Student: One loop of the target carries a proline, a rigid ring set between an aspartate and an alanine. What does a binder need on this surface? The target is the bacteriophage T5 Orf172 DNA-binding domain-containing protein from Paramuricea clavata, possibly just one domain of it: MQASPFQLCAAGSAFGPGCVYVMSYTHYRTNYYKIGCTSRDPNLRLKEIQRSEGNPAIMLVGFVNANEMNGAETAAQQAVIANGLVKDPARGGATDWFIGSLTPQQVLDVVRRAVYNYNRR

The starting binder is a 119-residue nanobody, numbered sequentially along its chain: QVQLQESGGGLVQAGGSLRLSCAASGTISSNYQSGWYRQAPGKQREWVAGIDTGGFALYADFVKGRFTISRDNAKNTVFLQMNSLKPEDTAVYYCNRVYSVGGKIYNPWGKGTQVTVSS

A model of the two together, with the target as the first chain:
């Protein structure tokens, strides 16, 4: 079996790439999105978030590799706000949870485009 | 369209208490998220507390257990109980909500209520 593409990032990651991920769940017909970054396998990050939120229904929609993950995360969050997502006021402040009417795939497409553009800077 | 109105602000001495209310007109659905924010002169607006549809509350770190957000769905009102007030809490306090109707997301904000804490 091939090593996970995130194994190198986890092993020495002070300078390594990461990814920007989109996670989602639906509650009362409203879609919630977490847009964040990690230098580890986003599936491991998903399990941590499911536990910390107490919500096993949170799903990984997708991710996109980033050469510099913190700046790419910021660009992705700005892009989803520009596309009509709003910060969840129940989690506002330092949270990266958003609410919106876009489908999970539409949110992922916005994020991928923003990170692609950020990577080319 | 839901319109929001904050009330309960005013002048209070440090260590005192105030209870802010955010009343909504229009829809009476309880399926919304709500938050309190504040903005002091010359500063950016910052999140204070939030409450979800199920009544779970979260707070900014600076609250340190001094404030309590709650909701009364029958009155269509969200409250912020503010205890042990400090001069640093002086700001205009705003409430908002986020809810969905017919697949469209609405994010109304109130006009704000002034809280002034004298030292």
């Amino acid at each position: 079996m091939q090593a996970s593409p995130f194994q190198l990032c986890a092993a020495g990651s002070a300078f390594g790439p990461g990814c920007v991920y989109v996670m989602s769940y639906t509650h009362y017909r409203t879609n919630y999105y977490k847009i964040g970054c990690t230098s580890r396998d986003p599936n491991l990050r998903l399990k941590e978030i499911q536990r910390s939120e107490g919500n096993p229904a949170i799903m990984l929609v997708g991710f996109v590799n980033a050469n510099e993950m913190n700046g790419a995360e910021t660009a992705a969050q700005q892009a989803v706000i520009a596309n009509g997502l709003v910060k969840d006021p129940a989690r506002g402040g330092a949270t990266d949870w958003f609410i919106g009417s876009l489908t999970p795939q539409q949110v992922l497409d916005v994020v991928r485009r923003a990170v692609y553009n950020y990577n080319r800077r | 369209q839901v319109q929001l109105q904050e009330s309960g602000g005013g002048l209070v001495q440090a260590g005192g208490s105030l209870r802010l209310s955010c009343a909504a007109s229009g829809t009476i659905s309880s399926n919304y998220q709500s938050g309190w924010y504040r903005q002091a002169p010359g500063k950016q607006r910052e999140w204070v507390a939030g409450i979800d549809t199920g009544g779970f509350a979260l707070y900014a770190d600076f609250v340190k257990g001094r404030f309590t957000i709650s909701r009364d769905n029958a009155k269509n009102t969200v409250f912020l109980q503010m205890n042990s007030l400090k001069p640093e809490d002086t700001a205009v306090y705003y409430c908002n909500r986020v809810y969905s109707v017919g697949g469209k997301i609405y994010n109304p904000w109130g006009k704000g209520t002034q809280v002034t804490v004298s030292s």

Tutor: Nothing here comes from an assay; the structures and every change in binding are a model's predictions. Each trial is compared with the reference, the best design so far. That is initially the starting nanobody, which has no reliable placement on the target.

Student: Would I51->Y in CDR2 with N96->R in CDR3 tighten or loosen the grip on the target?

Tutor: Loosen it, by prediction. Both swaps add bulk and arginine adds charge, but neither design docks convincingly, so contacts cannot explain the decline.

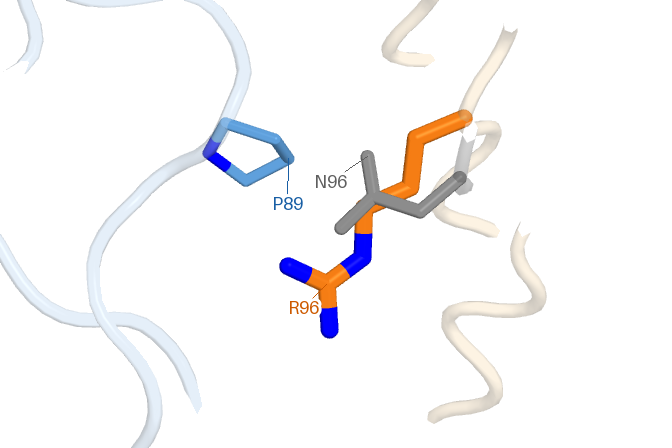
Binder swap N96->R near target P89, with the old side chain gray, the new one orange and target residues blue. Throughout, dashed lines are the polar contacts of just the one model drawn; the text goes by what most predictions agree on, which may be fewer bonds.

Student: Any binding penalty from T53->I in CDR2 with I105->N in CDR3?

Tutor: Yes, a predicted penalty. One position becomes greasier and the other more polar, again without a dependable interface to interpret.

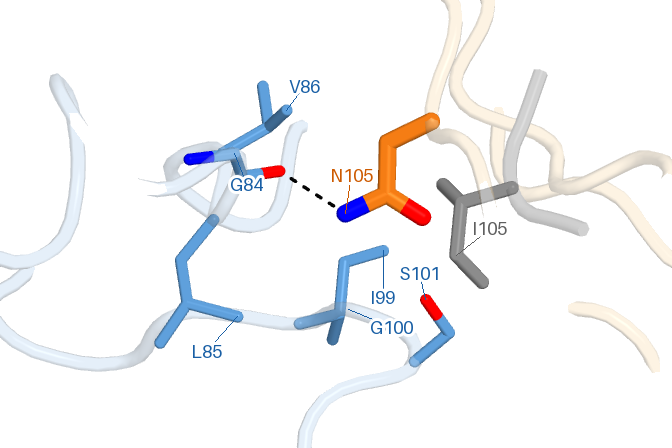
Binder swap I105->N with target V86, I99, G100 and S101.

Student: Does S34->E in CDR1 with L58->V in CDR2 reduce the binder's affinity?

Tutor: Yes, modelled affinity seems to decrease. With an added acid and a shorter hydrophobic side chain, the placement is still uncertain.

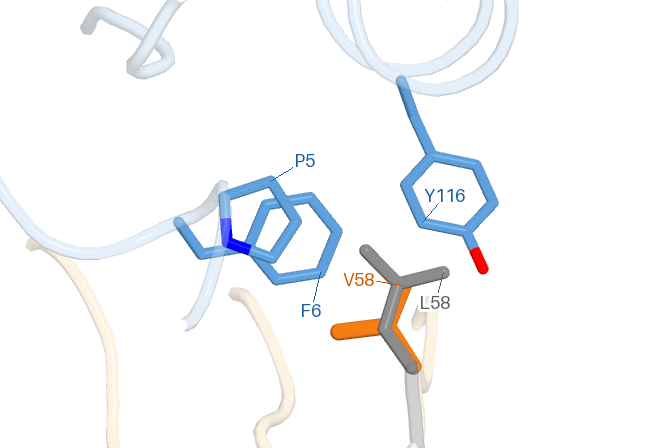
Binder swap L58->V with target P5, F6 and Y116, the old binder overlaid on the new pose.

Student: What happens to affinity when S34->Y and, in CDR3, V98->W are introduced?

Tutor: Computed affinity falls. Two large aromatics bring no settled binding mode, and the starting design remains the reference.

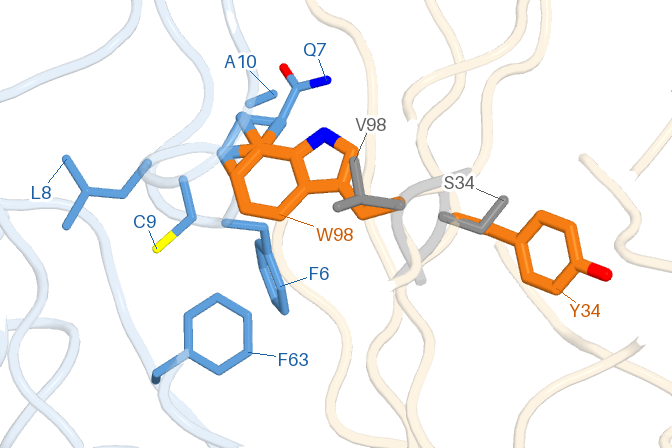
Binder swaps V98->W and S34->Y with target F6, L8 and F63, the old binder overlaid on the new pose.

Student: Would L58->K with I105->Y tighten or loosen the grip?

Tutor: Tighten it, the model says, and a credible pose appears. Binder K58 forms a salt bridge with target E53, though it also lies near the positive target R91. Binder Y105 rests against target T30, I99, G100 and S101. A charge pair and a broad ring plausibly anchor the nanobody, but their shares cannot be separated. Both enter the reference.

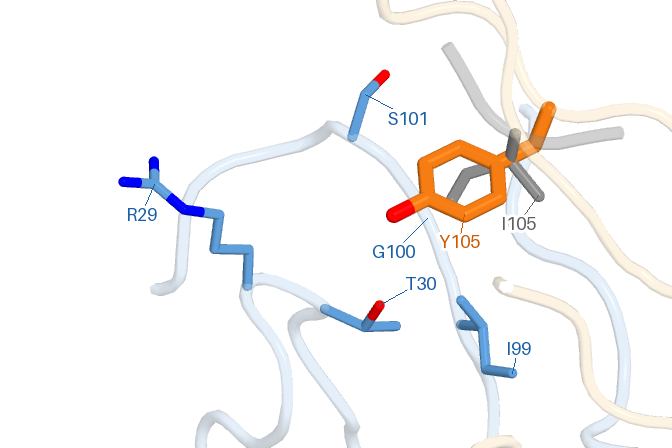
Binder swap I105->Y with target T30, I99, G100 and S101.

Student: Any penalty from D52->G in CDR2 with Y105->W?

Tutor: Yes, a large predicted one, and the placement becomes unreliable. Binder D52 only grazes target A90, whereas Y105 covers the patch around target I99. Tryptophan may fit that patch poorly, or glycine may make CDR2 too flexible.

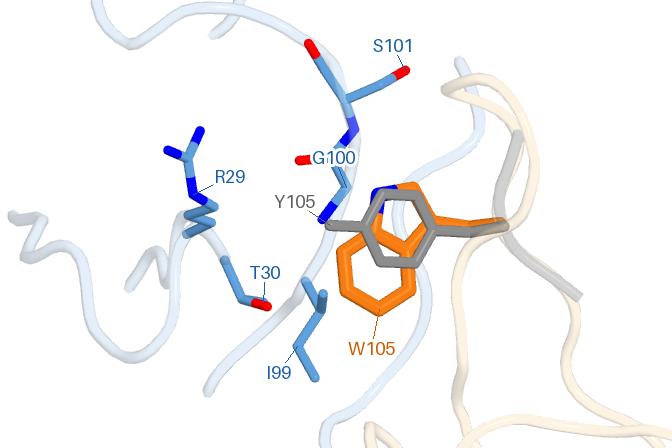
Binder swap Y105->W with target T30 and I99 to S101, overlaid on the reference pose.

Student: Does Q33->S in CDR1 reduce affinity?

Tutor: No, predicted affinity seems to increase. The glutamine hydrogen-bonds to target Y32 and lies against target P89, A90 and I99. Serine keeps the P89 contact and bonds to target D88 instead, while binder Y37 gains contact with P89. A short polar side chain probably lets this target loop nestle in better. S33 is carried forward.

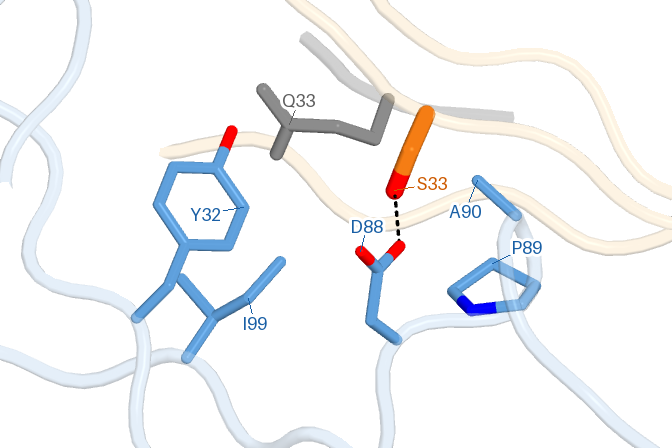
Binder swap Q33->S with target Y32, D88, P89, A90 and I99.

Student: What happens to affinity with the binder's Y32->V in CDR1 and G103->N in CDR3?

Tutor: Affinity rises in the model, and both swaps stay. The binder's tyrosine has no lasting contact, while valine brushes target T30, Y32 and I99. Position 103 goes from skimming target S101 to a backbone hydrogen bond with it, although binder W47 loses contact with target G93. The new bond may help, but neither swap is tested alone.

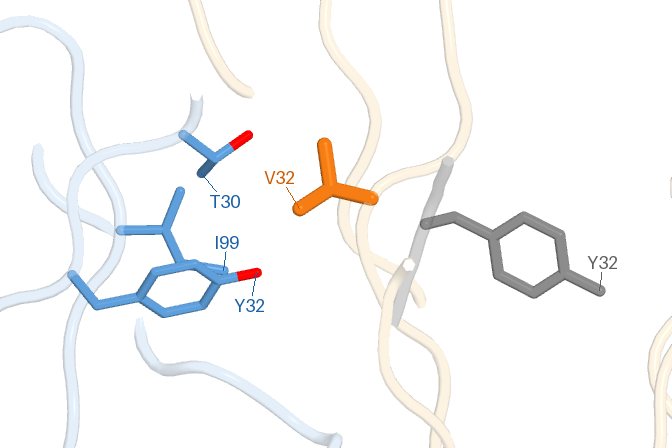
Binder swap Y32->V with target T30, Y32 and I99.

Student: Would N31->I in CDR1 with N107->D in CDR3 tighten or loosen the grip?

Tutor: Tighten it, according to the prediction, so this becomes the reference. The contacts do not show why. Binder position 31 stays clear of the target, position 107 sits against target V86 either way, and binder V98 loses its contact with target I99.

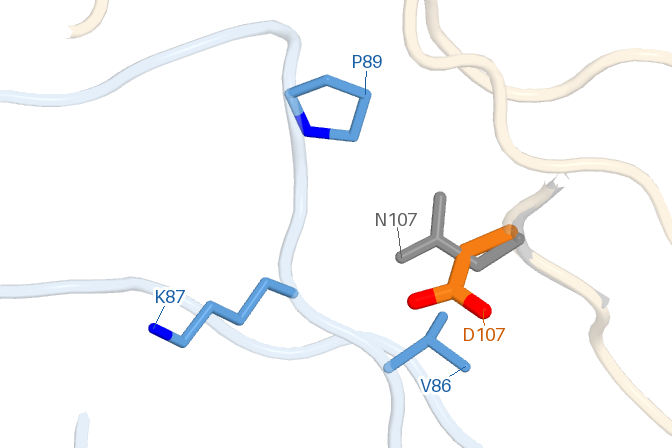
Binder swap N107->D with target V86, K87 and P89.

Student: Any penalty from G35->L in CDR1 with T53->M?

Tutor: Yes, a heavy computed penalty, with no trustworthy pose. In the reference, binder G35 just reaches target P89 and binder T53 leans on target Y28. Either larger side chain could crowd its neighbor.

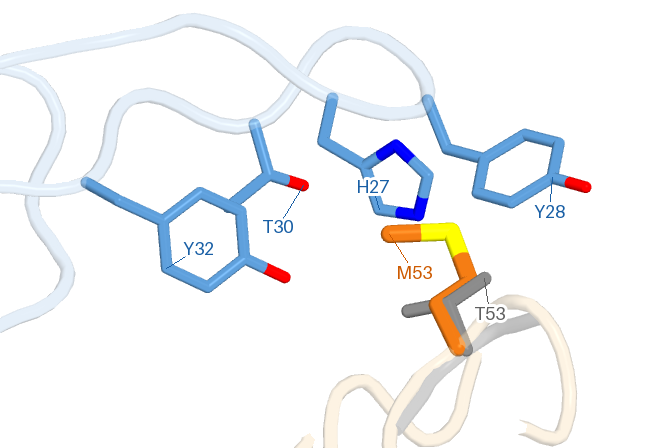
Binder swap T53->M with target H27, Y28, T30 and Y32, overlaid on the reference pose.

Student: Does G35->F alone reduce affinity?

Tutor: Yes, modelled affinity seems to decrease sharply, and the docking again becomes uncertain. Glycine, having no side chain, probably leaves room that target P89 needs. Crowding there would fit the leucine result too.

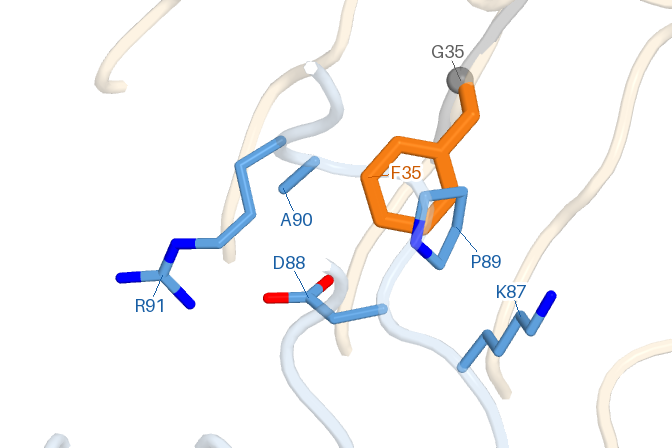
Binder swap G35->F with target residues K87 to R91, overlaid on the reference pose.

Student: What happens to affinity with T53->Y and K58->R?

Tutor: Predicted affinity rises. Binder Y53 meets target Y28 as threonine does, now offering an aromatic ring. Binder R58 keeps the salt bridge to target E53 and also lies against target R91. Two arginines can stack their flat ends despite their like charges, which may apply here. Binder S33 gains a hydrogen bond to the backbone of target A90. The pair shares the credit and joins the reference.

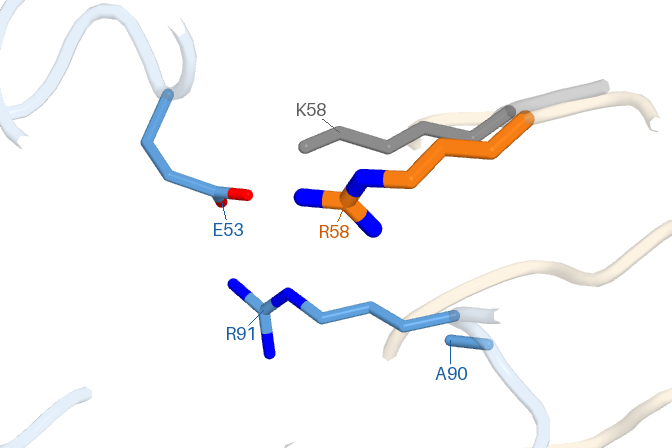
Binder swap K58->R with target E53, A90 and R91.

Student: Would Y53->G with D107->Y tighten or loosen the grip?

Tutor: Loosen it greatly, the model suggests. Glycine gives up the contact with target Y28. Binder Y107 touches target V86 as the aspartate does, and binder Y105 gains a hydrogen bond to target T30. Losing the Y28 contact is a plausible cause, though the bulk or lost charge at 107 could also matter.

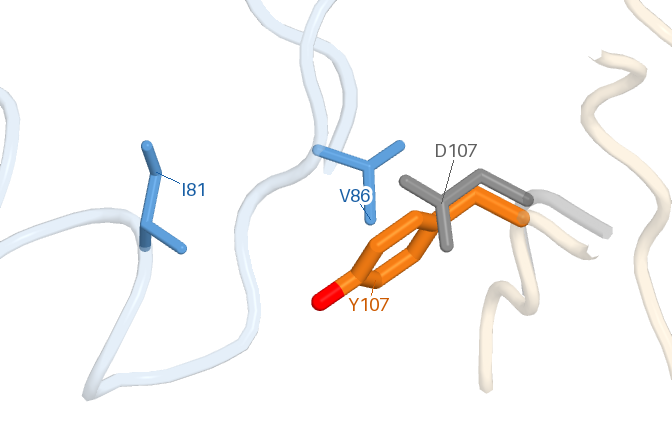
Binder swap D107->Y with target I81 and V86.

Student: Any penalty from R58->L with Y105->L?

Tutor: Yes, a severe one is predicted, and the binder has no dependable placement. Leucine can neither pair with target E53 nor offer a flat ring to the patch around target I99, so two likely anchors change together.

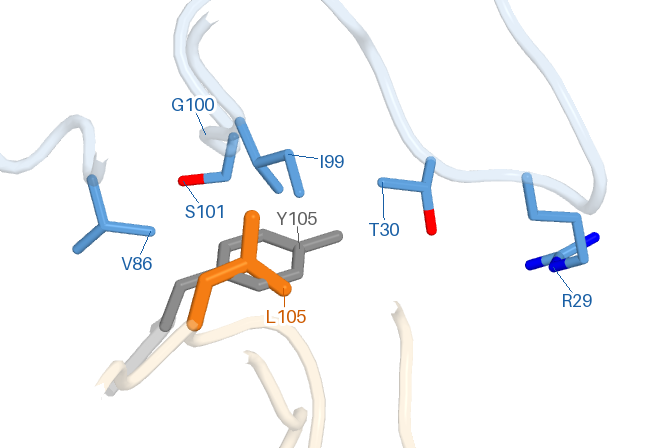
Binder swap Y105->L with target T30 and I99 to S101, overlaid on the reference pose.

Student: Does R58->L by itself reduce affinity?

Tutor: Yes, computed affinity seems to decrease steeply, and the pose is unreliable even with binder Y105 present. The salt bridge to target E53 looks central, since lysine and arginine both make it and leucine cannot. The previous trial therefore says little about leucine at 105.

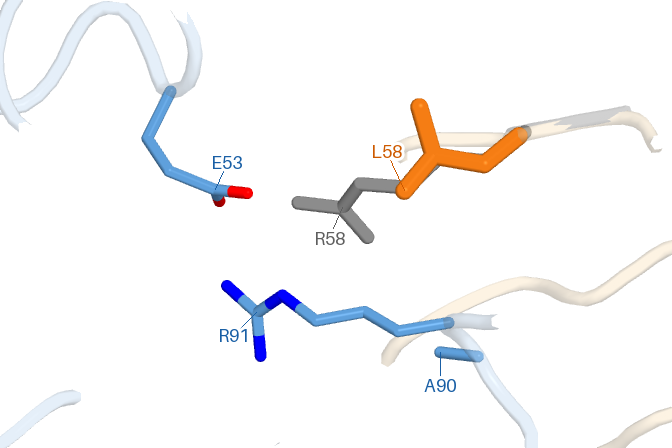
Binder swap R58->L with target E53, A90 and R91, overlaid on the reference pose.

Student: What happens to affinity with G50->S in CDR2 and Y53->F?

Tutor: Expected affinity falls a long way. Binder G50 lightly touches target P89 and A90; serine bonds to the P89 backbone and presses against A90. However, binder W47 loses its own bond to that backbone and its A90 contact, and binder S33 loses its bond to A90. Phenylalanine still meets target Y28. Serine may be nudging the loop away from its partners, though the missing tyrosine hydroxyl could contribute.

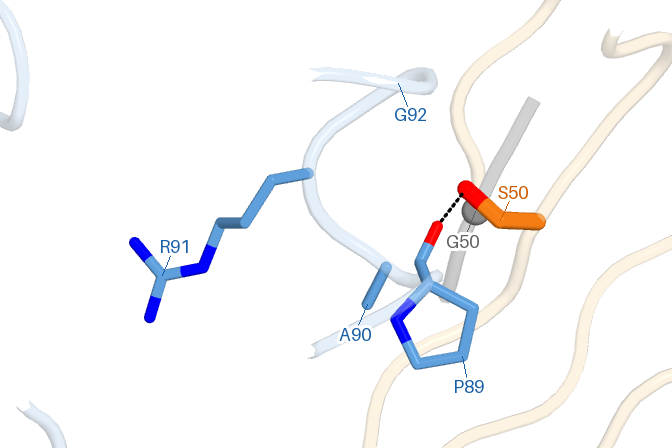
Binder swap G50->S with target P89, A90, R91 and G92.

Student: Would N96->M with R97->T, both in CDR3, tighten or loosen the grip?

Tutor: Loosen it, in the model. Methionine lies against target P89 as asparagine does, while threonine drops the arginine's faint contact with it. Binder R58 gains a bond to the backbone of target A90, but binder W47 loses contact with that residue. These small trades do not clearly explain the decline.

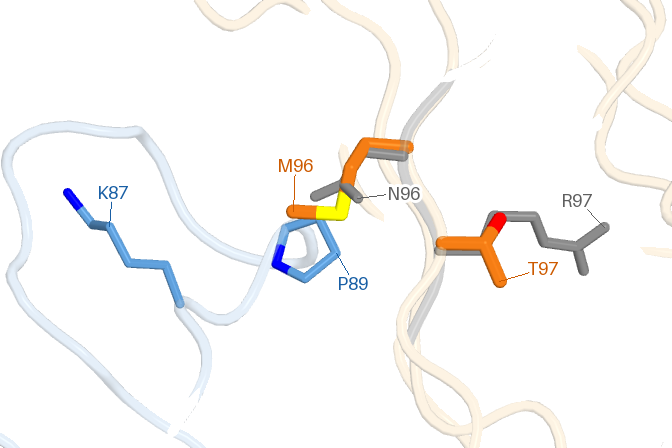
Binder swaps N96->M and R97->T with target K87 and P89.

Student: Any penalty from N103->D?

Tutor: Yes, a large predicted penalty, and the placement turns doubtful. The asparagine has a backbone hydrogen bond with target S101. Aspartate is nearly the same shape, which points to its negative charge, or the loss of the amide, as the trouble.

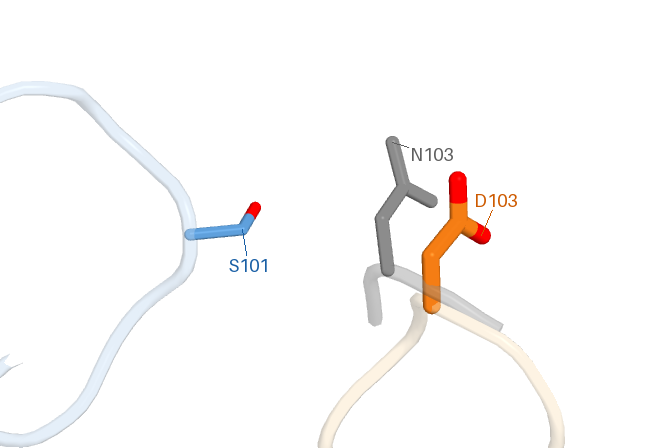
Binder swap N103->D with target S101, overlaid on the reference pose.

Student: Does S34->A together with N103->D reduce affinity?

Tutor: Yes, modelled affinity seems to decrease greatly. Alanine grazes target P89 and A90 just as serine does, and binder W47 loses its A90 contact. Binder D103 keeps the backbone bond to target S101 here, so that bond alone is evidently not enough. The aspartate is the likelier cause, given its result alone.

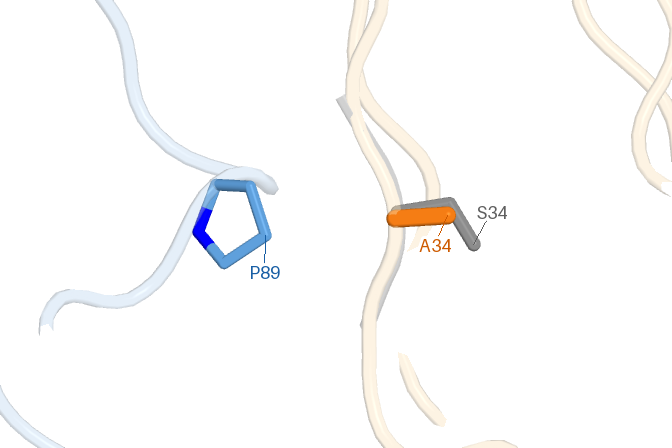
Binder swap S34->A with target P89.

Student: Which design is best overall?

Tutor: The reference reached with T53->Y and K58->R. Relative to the start it carries N31->I, Y32->V, Q33->S, T53->Y, L58->R, G103->N, I105->Y and N107->D. It is predicted to bind far better, with a confidently modelled interface: QVQLQESGGGLVQAGGSLRLSCAASGTISSIVSSGWYRQAPGKQREWVAGIDYGGFARYADFVKGRFTISRDNAKNTVFLQMNSLKPEDTAVYYCNRVYSVGNKYYDPWGKGTQVTVSS

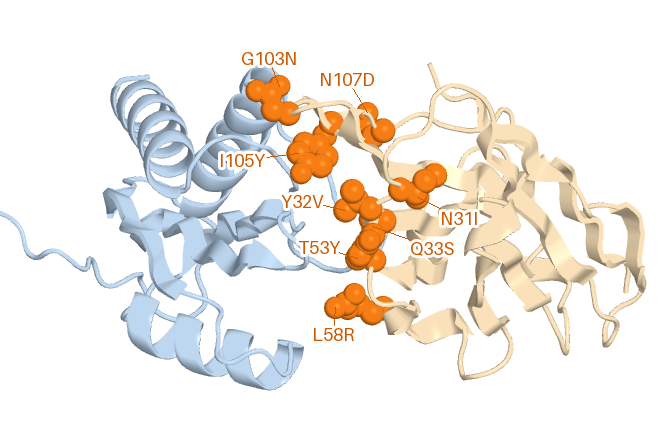
The whole final complex, with the target pale blue, the binder pale orange and side chains that differ from the start as orange spheres.

Student: So what does this target want from a binder?

Tutor: The predictions favor a snug cradle for the target loop around P89. A short, polar S33 on the binder bonds to target D88 and the A90 backbone. The binder's framework W47 bonds to the P89 backbone and lies along target A90 to G92, while binder N96 and V98 flank the proline. Glycine at binder 35, and probably at 50, leaves it room.

Around that cradle, they favor a long positive side chain at binder 58 to reach target E53, and a neutral asparagine at binder 103 beside target S101. The best design also places Y105 over target T30 and I99 to S101, Y53 against target Y28 and D107 against target V86, though those choices are tested only in pairs.

The predictions argue against bulk at binder 35, leucine at 58 and aspartate at 103, and against adding a hydrogen bond to the proline loop at the cost of those already holding it.